Mutating a minibinder against a PTS EIIA type-2 domain-containing protein

The starting design is a helical minibinder of 63 residues, modelled against a PTS EIIA type-2 domain-containing protein.

Target sequence: MNNIQLKVEDIAIINGLYNKHDAISAVSENMIKAGLVKPDYTQSMFDRDRQISTFLGNGIAIPHGTTDKRDSVIQTGLKVIYYPEGVNWDEDDNIAYVVIGIAAKSNEHLDILRQLTTAVIAEDTLARIQSVKKPEELLTILQGN

Starting binder: SKKREILIRFLEQFRDKYPDFVEELIKALEAGSEEAKKVAEKYDDGSDPILQEFIAFFMALAQ

Co-folded model of the target and the binder:
Amino acid sequence: MNNIQLKVEDIAIINGLYNKHDAISAVSENMIKAGLVKPDYTQSMFDRDRQISTFLGNGIAIPHGTTDKRDSVIQTGLKVIYYPEGVNWDEDDNIAYVVIGIAAKSNEHLDILRQLTTAVIAEDTLARIQSVKKPEELLTILQGN
Amino acid sequence: SKKREILIRFLEQFRDKYPDFVEELIKALEAGSEEAKKVAEKYDDGSDPILQEFIAFFMALAQ
């Protein structure tokens, strides 16, 4: 049983205007620096998002790599970037404020998705995310509190 | 129900790539969660990793 928990130190805040490509690049760089993935995982994350968007709703996107690139994952884990100005993820209505980069050695990304279920389905999540000032507030929201 | 509305809205993201799956699952959701689980299991044959991810996430949301 693998209990992957989001911690405050996994959350960064980036001010300014960025597109989806920049957002995936930035979170993958944080994952590389943390020793979670090899550098070639970044392209896998782009490849996965092109298959079907990694936008979950409520301002949350979950870029992760394709299944065939599991060998590029060194350690299962995640990094989060909060974009107060939002990132246009797909079309006009899919704005990601929270970009969660997921590294998973197997299907462990599904366990992370399960932990996010409450945040994804709660009606007030988007409004709460847009009001975040500190990483601790975002952590509370993503934990379903 | 509100949960059913959220699930249907999420499914619409997949309609272009998986039209038969989405249509069957929406109809099954109207019949109840047990019918929806049967449709999800029918399509989860292991040959499509993207569909497998979606089905796993859908099943977690549907609980």

The binder sits on its first and fourth helices. From helix 1 and the following loop, F14, K17 and Y18 gather around target I52, F10 meets target L56, I6 meets target I121, and K2 forms a salt bridge with target E123. On helix 4, E53 pairs with target R48 and hydrogen bonds to target H64. Binder I50, A56, F57 and L61 supply nonpolar contacts, from target R48 across to T117.

Every structure and outcome here comes from a prediction model, and no binding was measured. Each round mutates the reference, the best binder so far, and is compared with it.

Problem 1. What does L61I, on helix 4, do to binding?

Solution. Predicted binding is about the same. The branched isoleucine keeps leucine's contact with target T117 and also reaches target I121, to no clear benefit. The starting design remains the reference.

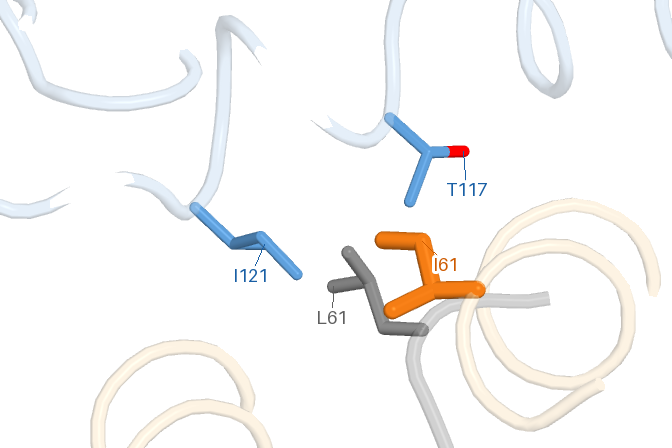
L61I beside target T117 and I121, with the old side chain gray, the new one orange and target residues blue. Only one of the repeated predictions is pictured each time, with dashes for its possible hydrogen bonds; the text goes by what most predictions agree on, which may be fewer bonds.

Problem 2. How does K2F+L61I fare?

Solution. The pair is predicted to boost binding and becomes the reference. Binder position 2, at the start of helix 1, trades its salt bridge for a ring lying against target I121, A122 and E123. Binder Q13 also gains a hydrogen bond to target S53. Since L61I alone changed little, the phenylalanine probably supplies the gain, perhaps because covering nonpolar surface is worth more than an exposed charge pair.

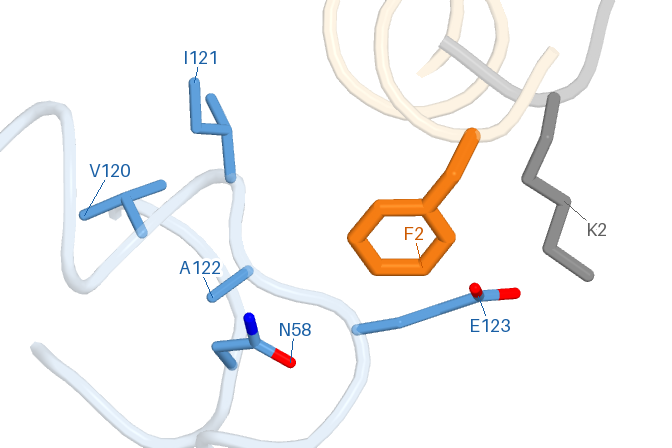
K2F near target N58 and V120 to E123, with the old binder laid onto the new pose.

Problem 3. What follows from F2K+A56P?

Solution. By the model, this variant is less likely to bind, and it is dropped. Lysine touches only target E123, giving up I121 and A122. On helix 4, proline loses alanine's contacts with target L110 and R114, and may distort the helix because it lacks a backbone NH. Either mutation could be responsible.

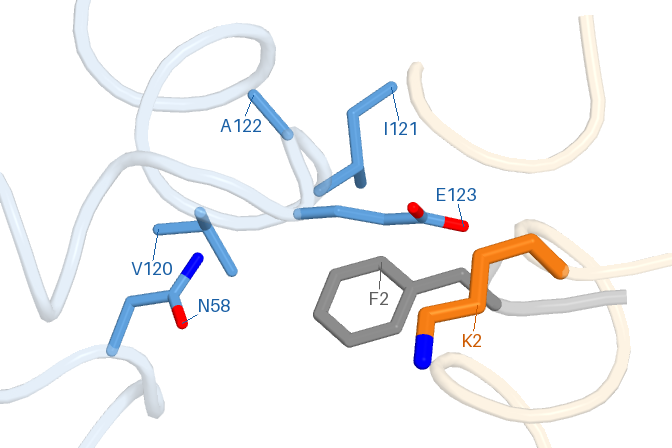
F2K with target N58 and V120 to E123.

Problem 4. What is the effect of K17E+I50S, one mutation on each contacting helix?

Solution. The model finds binding about as likely as before, so the reference stays. The pose changes, however. Binder E17 leaves target I52 for a salt bridge with target R70, while the small, polar S50 loses isoleucine's hold on target R48, Q51 and I52. The tie therefore says little about what the earlier pose tolerates.

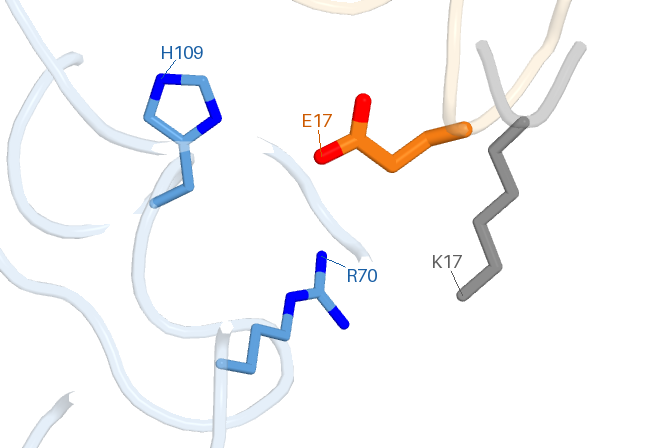
K17E with target R70 and H109, the old binder laid onto the new pose.

Problem 5. How does the binder respond to K17Q+E53Q?

Solution. These mutations are predicted to diminish binding and are not kept. The binder moves again, with Q17 leaving target I52 and only grazing the region of target T67 and H109. Binder E53 had paired with target R48 and hydrogen bonded to target H64 and H109, whereas Q53 makes no lasting contact. Glutamine has a similar shape, so the missing charge is a plausible cause, though position 17 changed too.

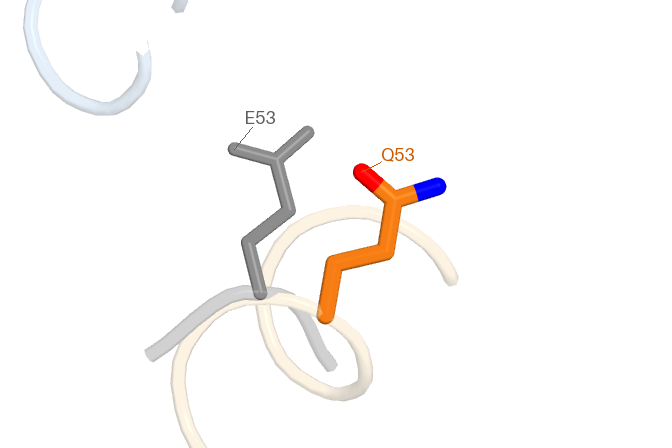
E53Q, the old binder laid onto the new pose, with no target residue close enough to draw.

Problem 6. What happens when F14Y adds a hydroxyl on helix 1?

Solution. The design is far more likely to bind, by the model, and becomes the reference. The ring rests on target I52 as before. Elsewhere, binder F2 reaches target N58, binder R9 hydrogen bonds to target N94, and binder Q13 switches to the backbone of target S53, while binder I6 loses target I121. Helix 1 may be seated better, but the tyrosine's own contacts do not explain so large a gain.

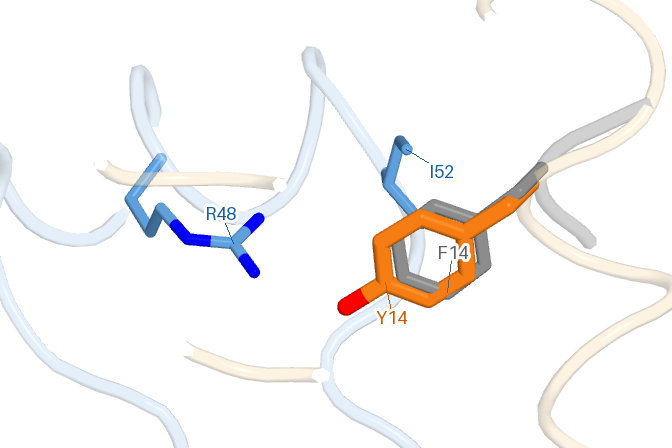
F14Y beside target R48 and I52.

Problem 7. Where does Y18E+E53N leave the design?

Solution. It is much less likely to bind, by the model, and is discarded. No reliable pose emerges, so only the old contacts can guide us. Glutamate replaces a loop aromatic that covered target I52, and asparagine is shorter than the glutamate that paired with target R48 and lacks its charge. Both losses could matter.

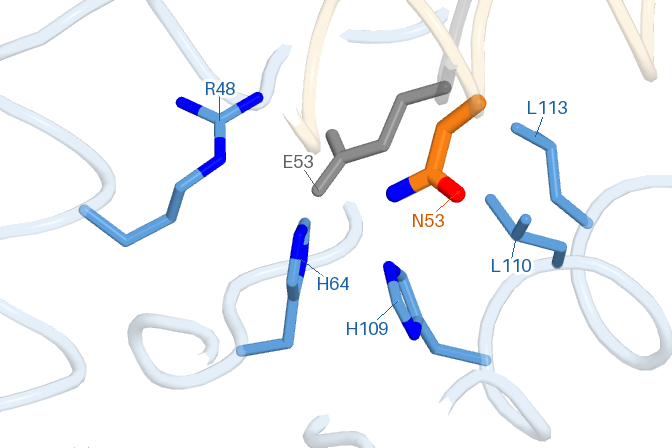
E53N laid onto the earlier pose, among target R48, H64, H109, L110 and L113.

Problem 8. What should we expect of R9L+E53K?

Solution. Predicted binding falls steeply, and the reference stands. The model cannot place this binder with confidence. Leucine's side chain cannot make arginine's hydrogen bond to target N94, and lysine puts a positive charge where glutamate faced target R48. Repulsion is a reasonable inference, though the mutations were not tested separately.

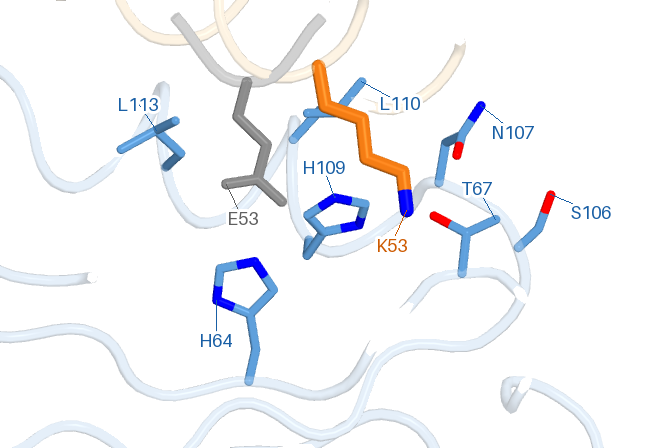
E53K laid onto the earlier pose, near target H64, T67, N107, H109 and L110.

Problem 9. How does I50L+A56T, both on helix 4, compare?

Solution. Together they are predicted to boost binding, and both enter the reference. Binder L50 still lies against target R48, Q51 and I52, and binder T56 against target L110 and R114, while binder A60 loses target R114. A reshaped branch and a slightly larger side chain might fit more snugly, but the contacts neither explain the gain nor assign it to one mutation.

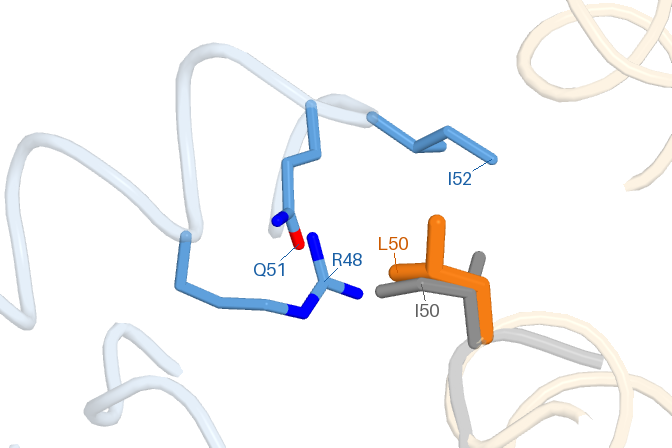
I50L against target R48, Q51 and I52.

Problem 10. What comes of Q52R+F57I, also on helix 4?

Solution. The model rates this binder less likely to bind, so it is set aside. Arginine only brushes target L110, where glutamine had rested. Binder F57 had spanned target L56, T117 and V120, but the smaller isoleucine makes only glancing contacts, and binder F10 also loses target L56. The nonpolar center looks underfilled, although the arginine could account for the decline.

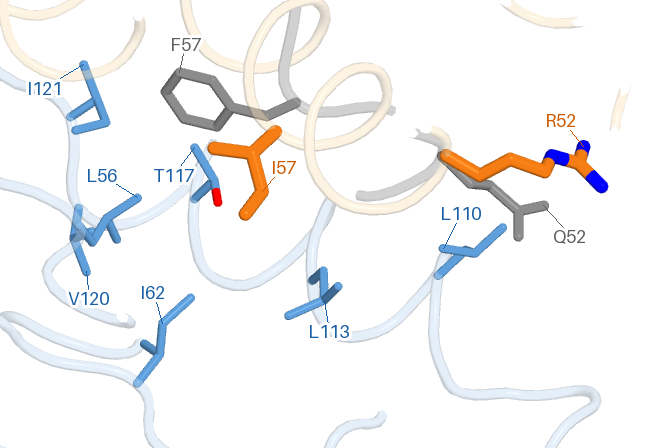
F57I and Q52R with target L56, I62, L110, L113, T117, V120 and I121.

Problem 11. What difference does I6M make on helix 1?

Solution. Very little, by the model, and the reference is unchanged. Isoleucine was only skimming the target, while the longer, flexible methionine settles on target G57 and N58. Binder Q13 loses a hydrogen bond to target N94, which may offset the added packing.

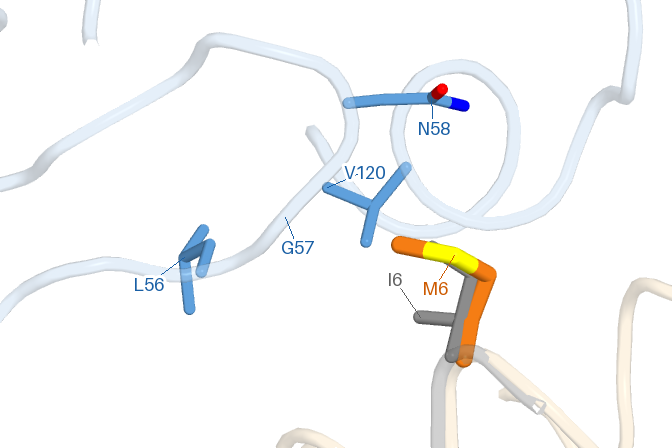
I6M near target L56, G57, N58 and V120.

Problem 12. How does E12D+E35A, on helices 1 and 3, turn out?

Solution. Predicted binding holds roughly level, and neither mutation is adopted. Neither position has a lasting target contact before or after, which probably explains why shortening one acid and removing another matters little. Binder E53 loses its hydrogen bond to target H109 at no evident cost.

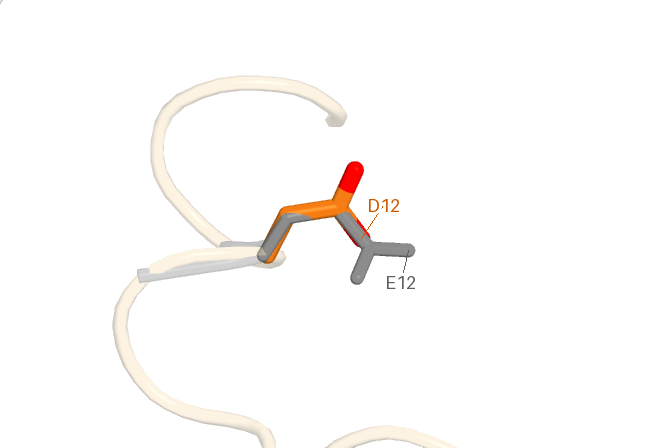
E12D, with no target residue close enough to draw.

Problem 13. What does Q52R do alone?

Solution. It is predicted to diminish binding, so glutamine stays. Both side chains lie against target L110, leaving the decline unexplained by contacts. A bulky positive group may be unwelcome beside a target helix that carries R114. This result also means round 10 cannot establish that F57I is harmful.

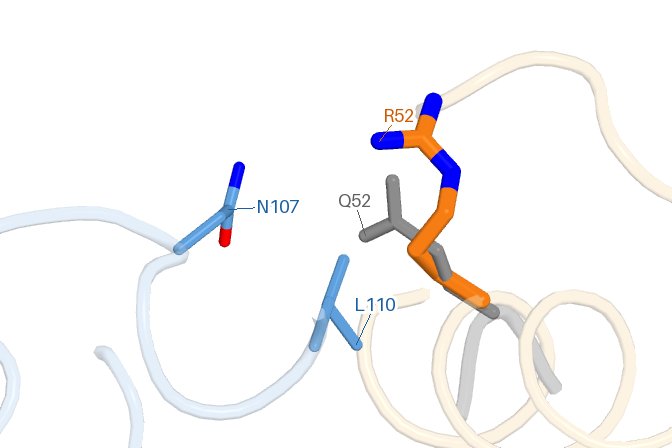
Q52R beside target N107 and L110.

Problem 14. What is the outcome of Q13M+K17I on helix 1?

Solution. Binding becomes far less likely, by the model, and the pair is rejected. Binder Q13 had hydrogen bonded to target N94 and the backbone of target S53 and F55, a role methionine cannot fill. In a changed pose, M13 lies on target I62, H64 and L113, while I17 gives up lysine's contacts with target Q51 and I52 and just grazes T67. The polar bonds may have helped keep helix 1 in register.

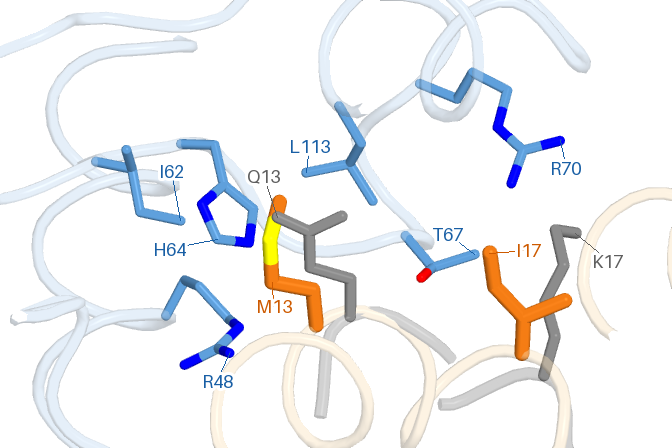
Q13M and K17I near target I62, H64, T67 and L113, the old binder laid onto the new pose.

Problem 15. How does helix 1 take F10T+Y14M?

Solution. The swap is predicted to diminish binding, and the reference holds. The short threonine loses phenylalanine's contact with target L56, though methionine still meets target I52. Binder Q13 also loses its hydrogen bonds to the target. One or both rings may help position those bonds.

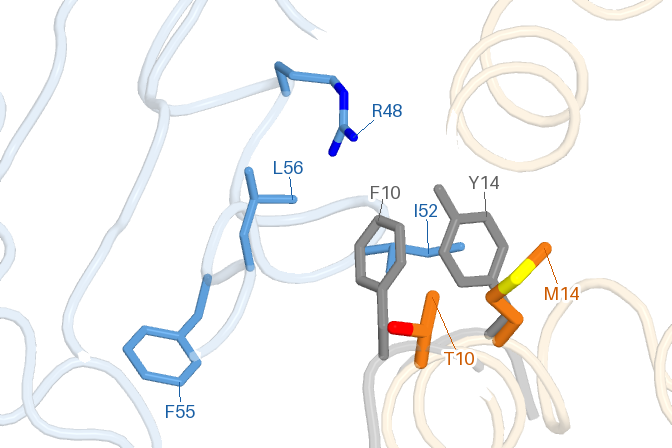
Y14M and F10T with target R48, I52, F55 and L56.

Problem 16. What results from F2L+E53F?

Solution. The model makes this variant much less likely to bind, and it is not carried forward. There is no trustworthy pose to inspect. Leucine offers less surface than the ring that covered target N58 and I121 to E123. Phenylalanine at binder position 53 can supply neither the salt bridge to target R48 nor the hydrogen bonds to the histidines. Either loss could contribute.

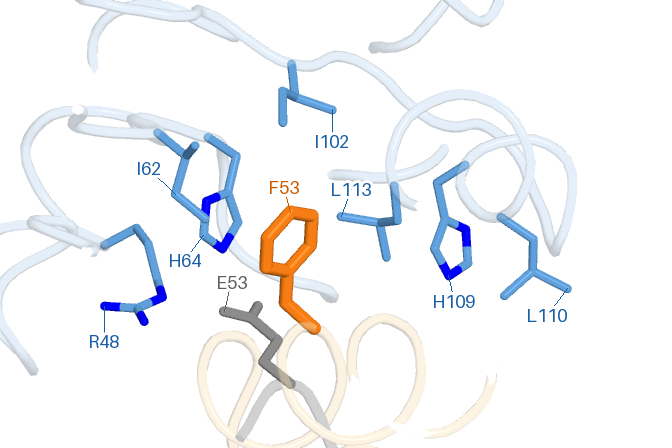
E53F among target R48, I62, H64, H109, L110 and L113.

Problem 17. What does R9T+I61W do?

Solution. It is predicted to diminish binding sharply, leaving the reference in place. Threonine loses arginine's hydrogen bond to target N94. Tryptophan keeps target I121 but loses T117, and binder Q13 lets go of target N94 and the S53 backbone. The large ring may fit poorly, or helix 1 may miss its arginine.

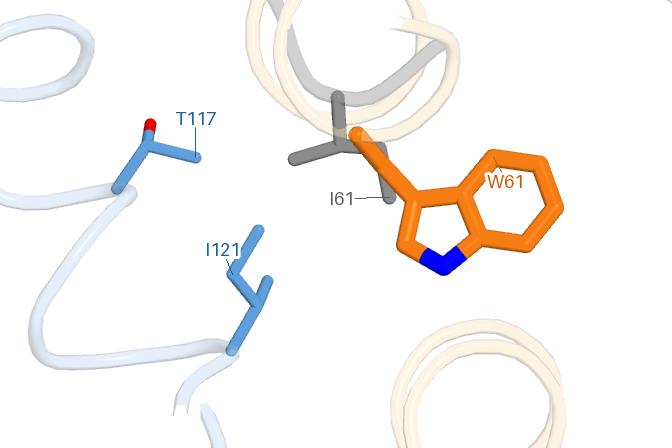
I61W beside target T117 and I121.

Problem 18. How does F2L+I61L fare?

Solution. This binder is far less likely to bind, by the model, and is dropped. Binder L2 retains target E123 but loses N58, I121 and A122, while L61 touches target T117 and I121 just as isoleucine did. Given the tie in round 1, the lost ring is the likelier cause, though it is not isolated here.

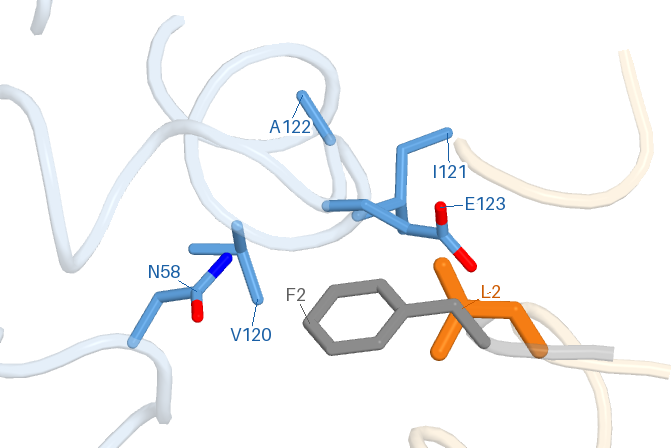
F2L with target N58 and V120 to E123.

The best design overall is the reference from round 9, carrying K2F+F14Y+I50L+A56T+L61I. It has a confidently modelled interface and is predicted to be far more likely to bind than the start.

Final binder: SFKREILIRFLEQYRDKYPDFVEELIKALEAGSEEAKKVAEKYDDGSDPLLQEFITFFMAIAQ

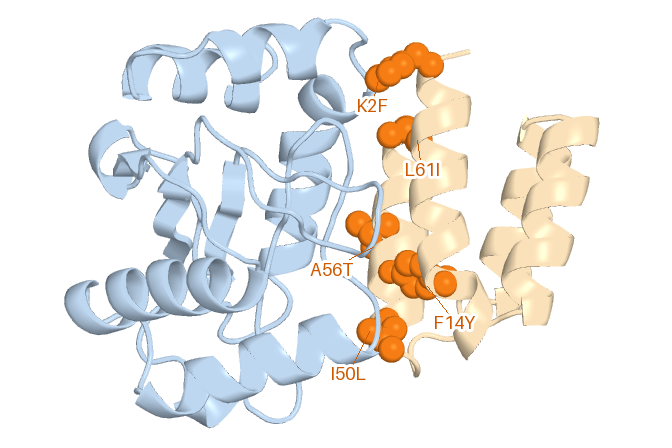
The final complex, with the target pale blue, the binder pale orange and side chains that differ from the start as orange spheres.

The predictions favor a binder that combines broad nonpolar packing with well-placed polar groups. They favor phenylalanine at binder position 2, over target I121 to E123, and tyrosine at 14, against target I52. Binder L50 and Y18 also cover I52, while binder F10 and F57 meet target L56, although these were never mutated singly. Modest side chains, T56 and I61, suit the target helix running from L110 to I121.

Among polar groups, the predictions favor glutamate at binder position 53, facing target R48, H64 and H109. Every variant replacing it fared worse, though each carried a second mutation. They also favor keeping binder Q13 and R9 to hydrogen bond with the target's S53 to F55 backbone and N94. Binder positions 6, 12 and 35 tolerated the changes tried. The model argues against arginine at binder position 52 and, less directly, against proline at 56, tryptophan at 61, or smaller side chains in place of the interface aromatics.